Scientist: The target is a PqqD family protein from unclassified Candidatus Tectomicrobia: MSDPDREKPRTRGEVLCREVDDGFILYDPLTEKVHSLNSSAAYVWDCLDGRLSLAEIAESMQAFPGAGGRDLLRDVLDAVEGFRREGLLLPPDGEAAQRPG

The starting binder is an antibody Fv: VH: EVQLVESGAEVKKPGASVKVSCKASGYTFTSSYIHWVRQAPGQRLEWMGWIHVRFGITKYSQKFQDRVTITRDTSASTAYMELSSLRSEDTAIYYCARDRPVDDDDDDNNNHFTIDYWGQGTLVTVSS VL: QSALTQPASVSGSPGQSITISCTGTSSDIGYYNDVSWFQQHPGKAPKLMLYDVSKRPSGVSSRFSGSKSGNTASLTISGLQAEDEADYYCSSSALGLRLVFGGGTKLTVL

Predicted starting complex, target first:
């Protein structure tokens, strides 16, 4: 389990993010997959630039509609785990990128 | 060149609200945060809050959170700060300021916010 | 009070060096490594002089340098010139996604 106060994941730069009618998509040219994101997952994606920790991303999400009463940190961790499982994030420093599947 | 141009000076009575605009140019407006910072005459700089421009997510200073609203219009490349329930102590110059966008080559530090460009400032005077 | 403590004033003669300190709590200045310094002349907006503790933006003289040790950052101006007379503010990212400023230092060049 990652340390949400310290881990600052970064997205792979070649993954394209596009806003669509009722959400966002990511296109990964390496895997040729399209991933659908709702607005909160797209916000998490946009924040994964190596600047913010996962806990800090969750803290900033307090301003989202419907955030009250939710475990926002768990939501961020789940989103990031999904991104990592799909190979959308850069590896931690010192590891080569891996092709998913 | 990066520019932030703020709206003109305002004179308000106690209890009123003020909304200051900040028009950005010379860069991709949605690529960064905008901060609002005020400075009362002869006083220190005081951070009021920021907005994540692309998604409109805000963080406010605890001191101002009950009275400040920061918004933006991405189609107009303009950020706004509204301060309500004005008091004489709110007389100050209000600055908008750009947070430096993340660069590919220097984003591996424990670095969060760096203001690199400031608006010219908007004087808001609150008097009875 | 300001979250970061700076001396209220410093002075120096032309050609000398001076140092301005900026100190805060671990949560206000000690967790991140992104202290900035701003110069503000009367009636003007602040100008970024240093960021990330010691980096200079394009166009800023190499006479301006910075360092940080623990919860204290320092701005050093060497070769003082009359135009350096201004107010100087430090800032830092603080825990909780905040930005904090020092109380400012008035530099007088005598």
């Amino acid at each position: 389990m990652s340390d949400p106060d310290r881990e600052k994941p970064r997205t792979r730069g070649e993954v394209l993010c596009r806003e669509v009618d009722d959400g966002f998509i990511l296109y990964d040219p390496l895997t040729e997959k399209v991933h659908s994101l709702n607005s909160s997952a797209a916000y998490v994606w946009d924040c994964l630039d190596g600047r913010l920790s996962l806990a800090e991303i969750a803290e900033s999400m307090q301003a989202f509609p419907g955030a009250g009463g939710r475990d926002l940190l768990r939501d961020v961790l789940d989103a990031v785990e999904g991104f990592r499982r799909e190979g959308l994030l850069l590896p931690p420093d010192g590891e080569a990128a891996q092709r998913p599947g | 060149e990066v520019q932030l141009v703020e709206s003109g000076a305002e004179v308000k009575k106690p209890g009123a609200s003020v909304k200051v605009s900040c028009k950005a140019s010379g860069y991709t407006f949605t690529s960064s945060y905008i901060h609002w910072v005020r400075q009362a005459p002869g006083q220190r700089l005081e951070w009021m809050g920021w907005i994540h421009v692309r998604f409109g997510i805000t963080k406010y200073s605890q001191k101002f959170q009950d009275r400040v609203t920061i918004t933006r219009d991405t189609s107009a490349s303009t950020a706004y700060m509204e301060l309500s329930s004005l008091r004489s102590e709110d007389t100050a110059i209000y600055y908008c300021a750009r947070d430096r966008p993340v660069d590919d080559d220097d984003d591996d530090n424990n670095n969060h916010f760096t203001i690199d460009y400031w608006g010219q400032g908007t004087l808001v005077t609150v008097s009875s | 009070q300001s979250a970061l403590t700076q001396p209220a004033s410093v002075s120096g003669s032309p050609g000398q060096s001076i140092t301005i300190s900026c100190t805060g709590t671990s949560s206000d200045i000690g967790y991140y490594n992104d202290v900035s310094w701003f110069q503000q002349h009367p009636g003007k907006a602040p100008k970024l002089m240093l960021y990330d503790v010691s980096k200079r933006p394009s166009g800023v003289s190499s006479r301006f340098s910075g360092s940080k040790s623990g919860n204290t950052a320092s701005l050093t101006i060497s070769g003082l010139q009359a135009e350096d007379e201004a107010d100087y503010y430090c800032s830092s990212s603080a825990l909780g996604l905040r930005l904090v400023f020092g109380g400012g230092t008035k530099l007088t060049v005598l």

Where do they meet?

Colleague: Mostly along the target's helices and an adjoining loop. Binder residues carry HC or LC for heavy or light chain, numbered sequentially along each; unprefixed residues are the target's. In CDR-H2, HC Phe55 and HC Ile57 cover a patch around Phe24, Tyr43 and Phe64, while HC His52 and HC Arg54 engage Asp46. CDR-H3 gathers around Arg51, and the light chain reaches Glu56 and Asp5. All structures and outcomes here are a model's predictions, plausible but unverified by experiment.

Scientist: What does HC p.His112Pro/LC p.Tyr32Asn do? Both original residues hydrogen-bond to Glu56, and the histidine also bonds to Arg51.

Colleague: The design comes out ahead in the prediction and becomes the template for further substitutions. HC Pro112 keeps a backbone hydrogen bond to Arg51 and rests against Leu52, while both Glu56 bonds disappear. Proline may stiffen the loop and suit the nonpolar leucine, but the two effects cannot be separated.

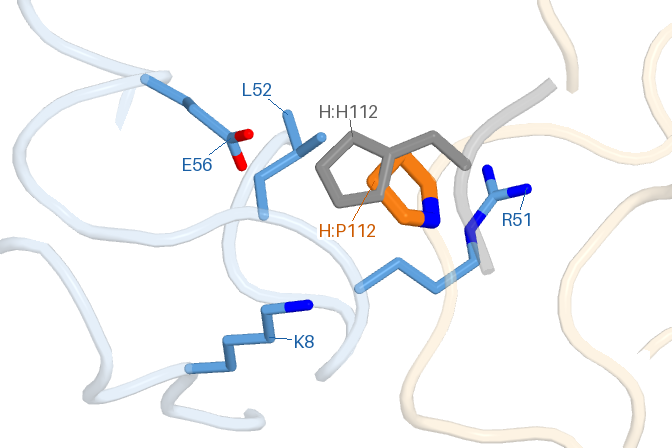
HC p.His112Pro is shown near Arg51, Leu52 and Glu56, with the old side chain gray, the new one orange and target residues blue. The close-ups each come from a single predicted structure, whose polar contacts are dashed; the discussion ignores those that don't recur across predictions.

Scientist: HC Phe55 lies against Phe24, Ala42, Tyr43 and Asp46. What if it changes along with that proline, in HC p.Phe55Asn/p.Pro112Trp?

Colleague: The modelled interface deteriorates sharply, and no reliable binding arrangement emerges. Losing the phenyl ring, crowding CDR-H3 with tryptophan, or both could be responsible.

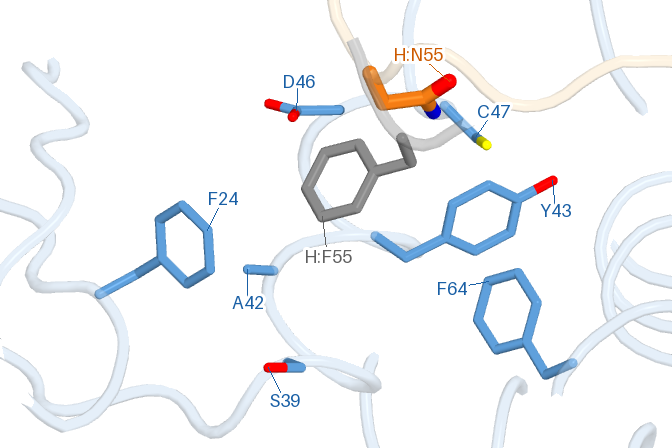
HC p.Phe55Asn is shown with Phe24, Ala42, Tyr43 and Asp46.

Scientist: And HC p.Phe55Leu alone, on that same patch?

Colleague: It falls far behind the template in the prediction, with no trustworthy placement on the target. Leucine is hydrophobic too, so the patch seems to need a broad, flat ring.

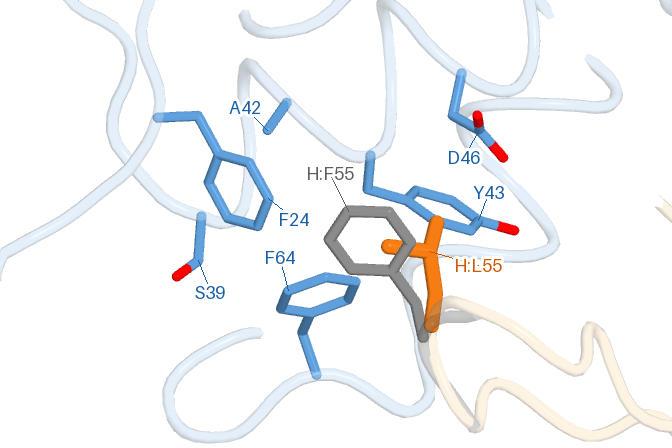
HC p.Phe55Leu is overlaid on the earlier design's pose, beside Phe24, Tyr43 and Asp46.

Scientist: HC His52 touches Tyr43 and hydrogen-bonds to Asp46. How does HC p.His52Val fare?

Colleague: Far behind in the prediction, and the binder's position becomes uncertain. Valine is short and its side chain cannot donate a hydrogen bond, which probably deprives Asp46 of a partner.

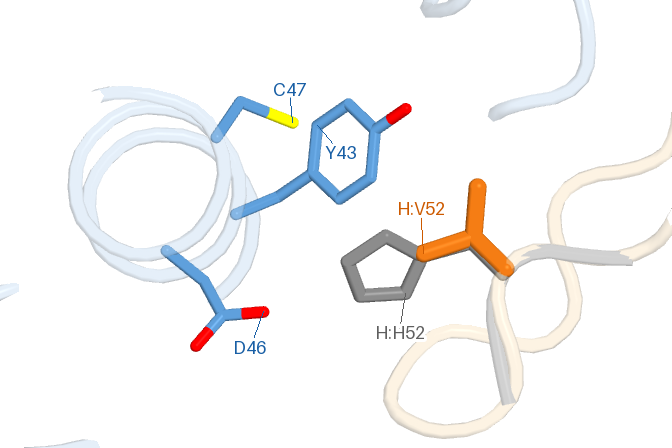
HC p.His52Val is overlaid on the earlier design's pose, beside Tyr43, Asp46 and Cys47.

Scientist: What about HC p.Phe55Trp/LC p.Leu97Tyr? The phenylalanine covers the Tyr43 patch, and the leucine, in CDR-L3, leans on Glu56.

Colleague: The modelled interface deteriorates. HC Trp55 adds contact with Phe64 and a hydrogen bond to Asp46, and LC Tyr97 adds Leu52. However, HC His52 loses both Tyr43 and its Asp46 bond. The larger indole may displace that neighbor, though either substitution could contribute.

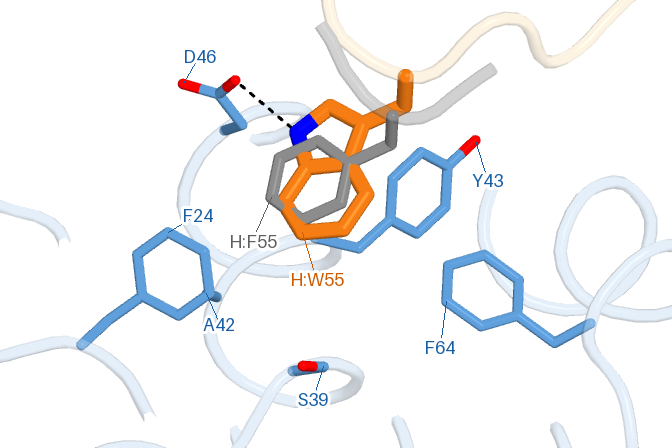
HC p.Phe55Trp is shown among Phe24, Tyr43, Asp46 and Phe64.

Scientist: HC Asp104, in CDR-H3, has no lasting contact with the target. What comes of HC p.Asp104Pro?

Colleague: The modelled interface improves, making this the template. The backbone of HC Pro104 accepts a hydrogen bond from Arg10. Proline restricts backbone motion, so it may settle this aspartate-rich loop into a useful shape.

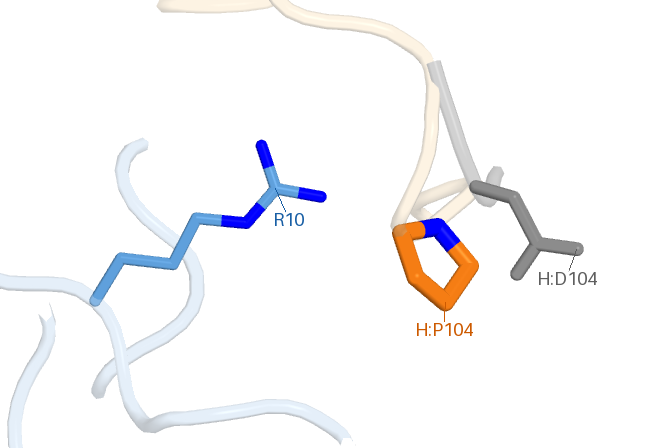
HC p.Asp104Pro is shown beside Arg10.

Scientist: How does LC p.Leu97Tyr do by itself, replacing the leucine against Glu56?

Colleague: It comes out about level, so the template keeps leucine. Tyrosine reaches Leu52 and hydrogen-bonds to Glu59, but the binder shifts, and HC Val102 and HC Pro112 lose interactions with Arg51. Gains and losses apparently cancel.

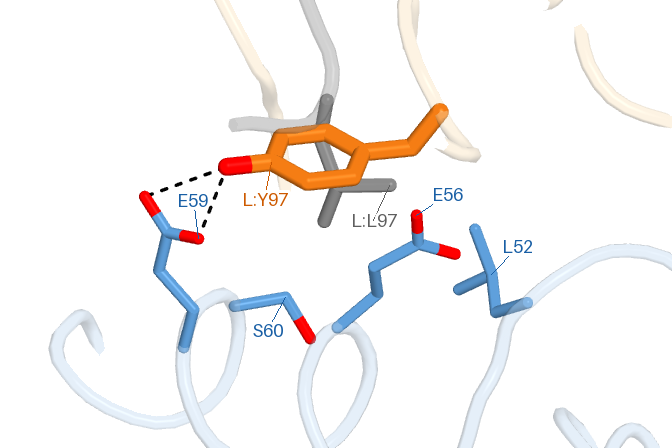
LC p.Leu97Tyr is shown with Leu52, Glu56, Glu59 and Ser60.

Scientist: HC p.Asp99Val/LC p.Leu97Phe changes that leucine and an aspartate salt-bridged to Arg51. What happens?

Colleague: This design comes out behind in the prediction. HC Val99 makes no stable contact, and the binder sits differently, with LC Phe97 over by Ser39, Tyr43 and Phe64. The lost salt bridge may have fixed the orientation, or the new ring may prefer the aromatic patch.

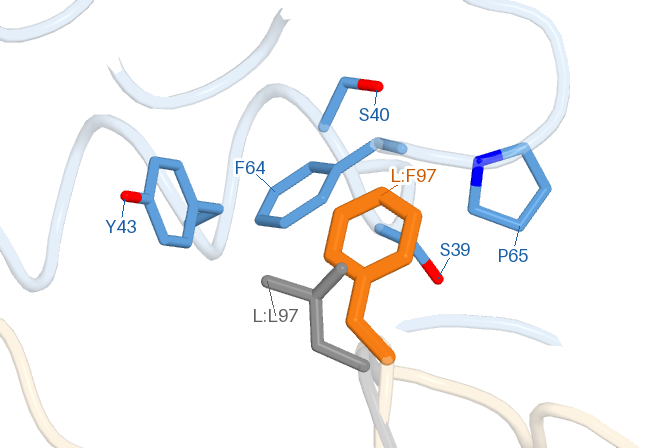
LC p.Leu97Phe is shown near Ser39, Tyr43 and Phe64, with the old binder overlaid on the new pose.

Scientist: Back at the ring against Phe24 and Tyr43, what does HC p.Phe55His give?

Colleague: The modelled interface deteriorates. Histidine touches the same residues and hydrogen-bonds to Asp46, but HC His52 loses its own bond there, and HC Arg100 loses its backbone bond to Arg51. As with tryptophan, a donor here may compete for Asp46, and a polar ring probably suits the patch less well.

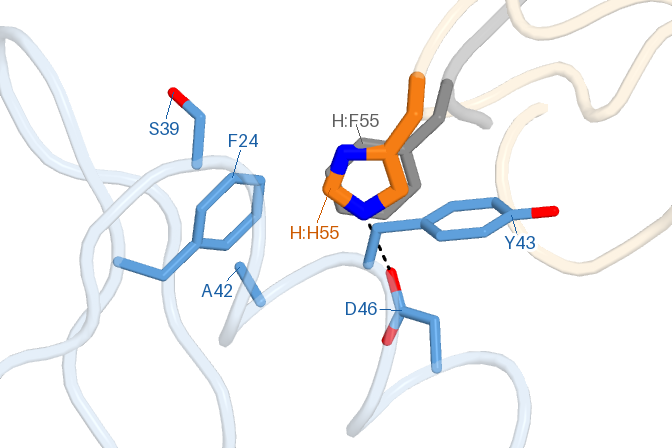
HC p.Phe55His is shown against Phe24, Ala42, Tyr43 and Asp46.

Scientist: And HC p.Tyr33Asp/p.Phe55Gly? Besides that ring, it replaces a CDR-H1 tyrosine that only grazes Cys47, Arg51 and Leu52.

Colleague: The prediction puts it far behind, without a dependable docking arrangement. Glycine would leave the patch uncovered, although the new aspartate may also hurt.

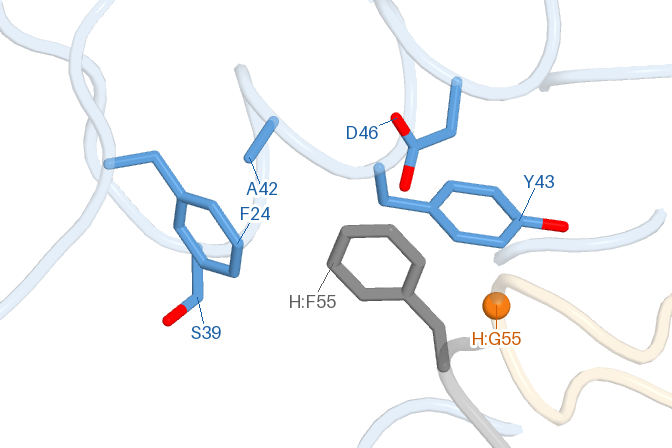
HC p.Phe55Gly is shown with Phe24, Ala42, Tyr43 and Asp46.

Scientist: HC Pro112 meets Arg51 and Leu52, and LC Leu97 meets Glu56. Where does HC p.Pro112Val/LC p.Leu97Phe land?

Colleague: Far behind the template in the prediction. LC Phe97 contacts Leu52 and bonds to Glu56 through its backbone, but the binder shifts, HC Val112 only brushes Arg51, and HC Asn110 loses a backbone bond to Lys8. CDR-H3 may miss proline's constraint, though the phenylalanine could also drive the shift.

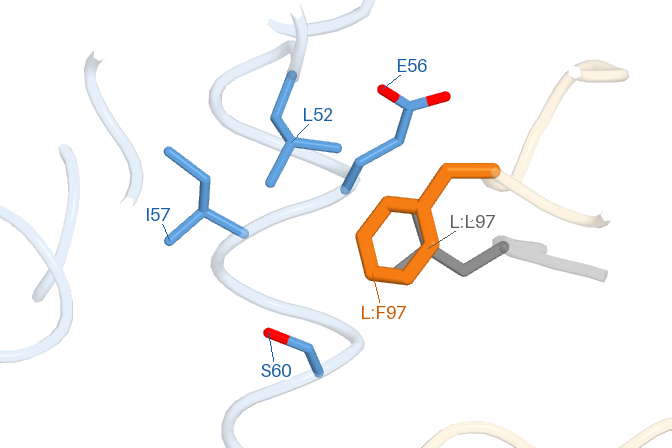
LC p.Leu97Phe is shown near Leu52, Glu56, Ile57 and Ser60.

Scientist: What about HC p.His52Lys/LC p.Asn32Tyr? The histidine contacts Tyr43 and Asp46, while the asparagine hardly reaches Lys8.

Colleague: The modelled interface improves, and both substitutions enter the template. HC Lys52 lies along Tyr43 and Cys47 and forms a salt bridge with Asp46. The restored LC Tyr32 regains its Glu56 hydrogen bond, and HC Arg54 gains Phe24 and a salt bridge to Glu19. Lysine plausibly supplies the partner for Asp46 that valine cannot, but the tyrosine may share the credit.

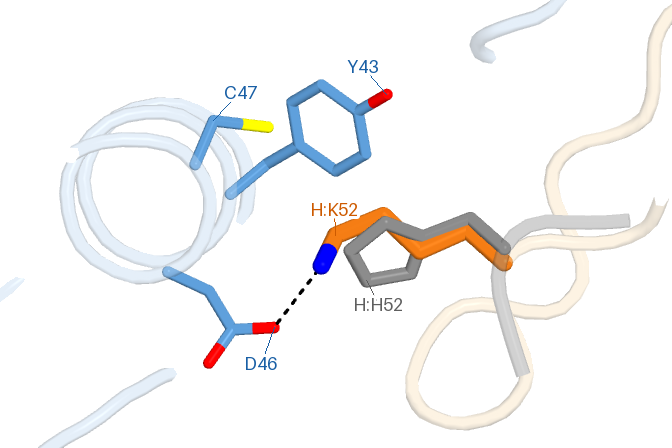
HC p.His52Lys is shown beside Tyr43, Asp46 and Cys47.

Scientist: HC p.Phe55Val/p.Asn110Asp alters the ring on the Tyr43 patch and the asparagine whose backbone bonds to Lys8. How does it compare?

Colleague: It drops far behind in the prediction. The binder shifts, HC Val55 misses Ala42, HC Asp110 only skims Lys8 and Arg51, and HC Arg54 leaves Glu19 and Phe24. That fits a need for the ring, without excluding harm from the added charge.

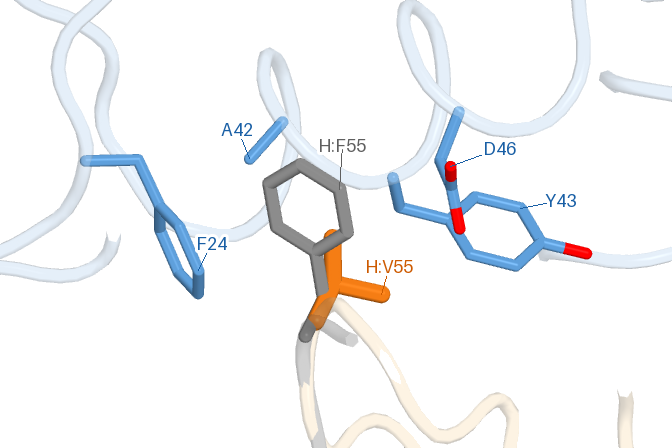
HC p.Phe55Val is shown near Phe24, Ala42 and Tyr43, with the old binder overlaid on the new pose.

Scientist: And HC p.Asp105Gly/p.Pro112Thr? The aspartate has no regular partner, and the proline sits by Arg51 and Leu52.

Colleague: The modelled interface deteriorates greatly. HC Thr112 keeps the Arg51 backbone bond but loses Leu52, and HC Gly105 scarcely meets Gly13. The binder shifts, and HC Lys52 loses its packing against Tyr43, Asp46 and Cys47. Either substitution could loosen CDR-H3.

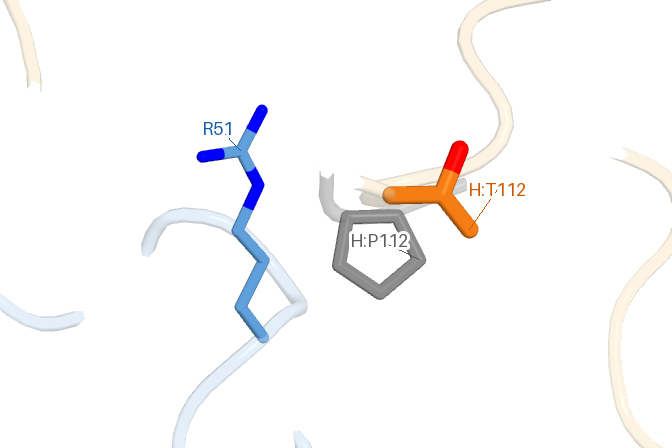
HC p.Pro112Thr is shown beside Arg51, with the old binder overlaid on the new pose.

Scientist: LC p.Leu95Arg/p.Arg98Ile replaces CDR-L3 residues with no persistent target contact. What follows?

Colleague: It comes out ahead in the prediction and becomes the template. LC Arg95 just grazes Asp5 and LC Ile98 has no consistent partner, so the contacts do not explain the gain.

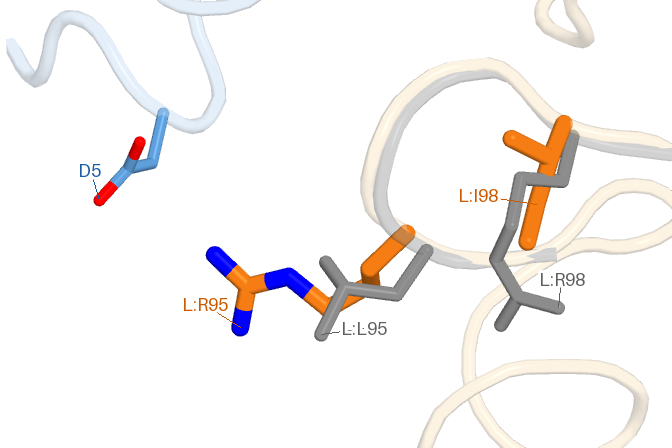
LC p.Leu95Arg/p.Arg98Ile is shown with Asp5.

Scientist: Which design is best overall?

Colleague: That one, far ahead of the start in the prediction and with a confidently modelled interface: VH: EVQLVESGAEVKKPGASVKVSCKASGYTFTSSYIHWVRQAPGQRLEWMGWIKVRFGITKYSQKFQDRVTITRDTSASTAYMELSSLRSEDTAIYYCARDRPVDPDDDDNNNPFTIDYWGQGTLVTVSS VL: QSALTQPASVSGSPGQSITISCTGTSSDIGYYNDVSWFQQHPGKAPKLMLYDVSKRPSGVSSRFSGSKSGNTASLTISGLQAEDEADYYCSSSARGLILVFGGGTKLTVL

It carries HC p.His52Lys/p.Asp104Pro/p.His112Pro and LC p.Leu95Arg/p.Arg98Ile. Its backbone bond to Arg10 now comes from HC Asp106.

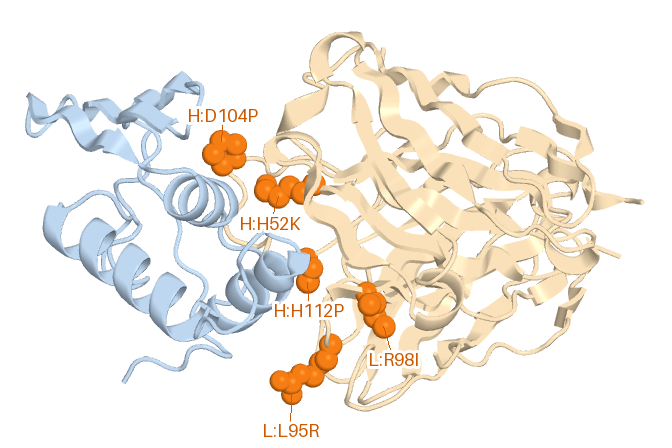
The final complex shows the target in pale blue and the binder in pale orange, with side chains that differ from the start as orange spheres.

Scientist: So what does this target want from a binder?

Colleague: The predictions favor a nonpolar aromatic ring, HC Phe55, on Phe24, Ala42 and Tyr43, with HC Ile57 alongside. Around them, positive side chains meet the target's acids: HC Lys52 at Asp46, HC Arg54 at Glu19 and Asp46, and HC Lys59 at Glu59. Arg51 pairs with acidic HC Asp99 and the backbone of CDR-H3, a loop probably steadied by HC Pro104 and HC Pro112. Near Glu56, LC Tyr32 supplies a hydrogen bond and LC Leu97 provides packing that larger rings show no sign of bettering.

The predictions argue against replacing HC Phe55 or putting a short nonpolar residue at HC position 52. Removing HC Asp99 or HC Pro112 also looks unfavorable, though that evidence comes only from paired substitutions. New contacts seem to help little when they displace those already holding Asp46 and Arg51.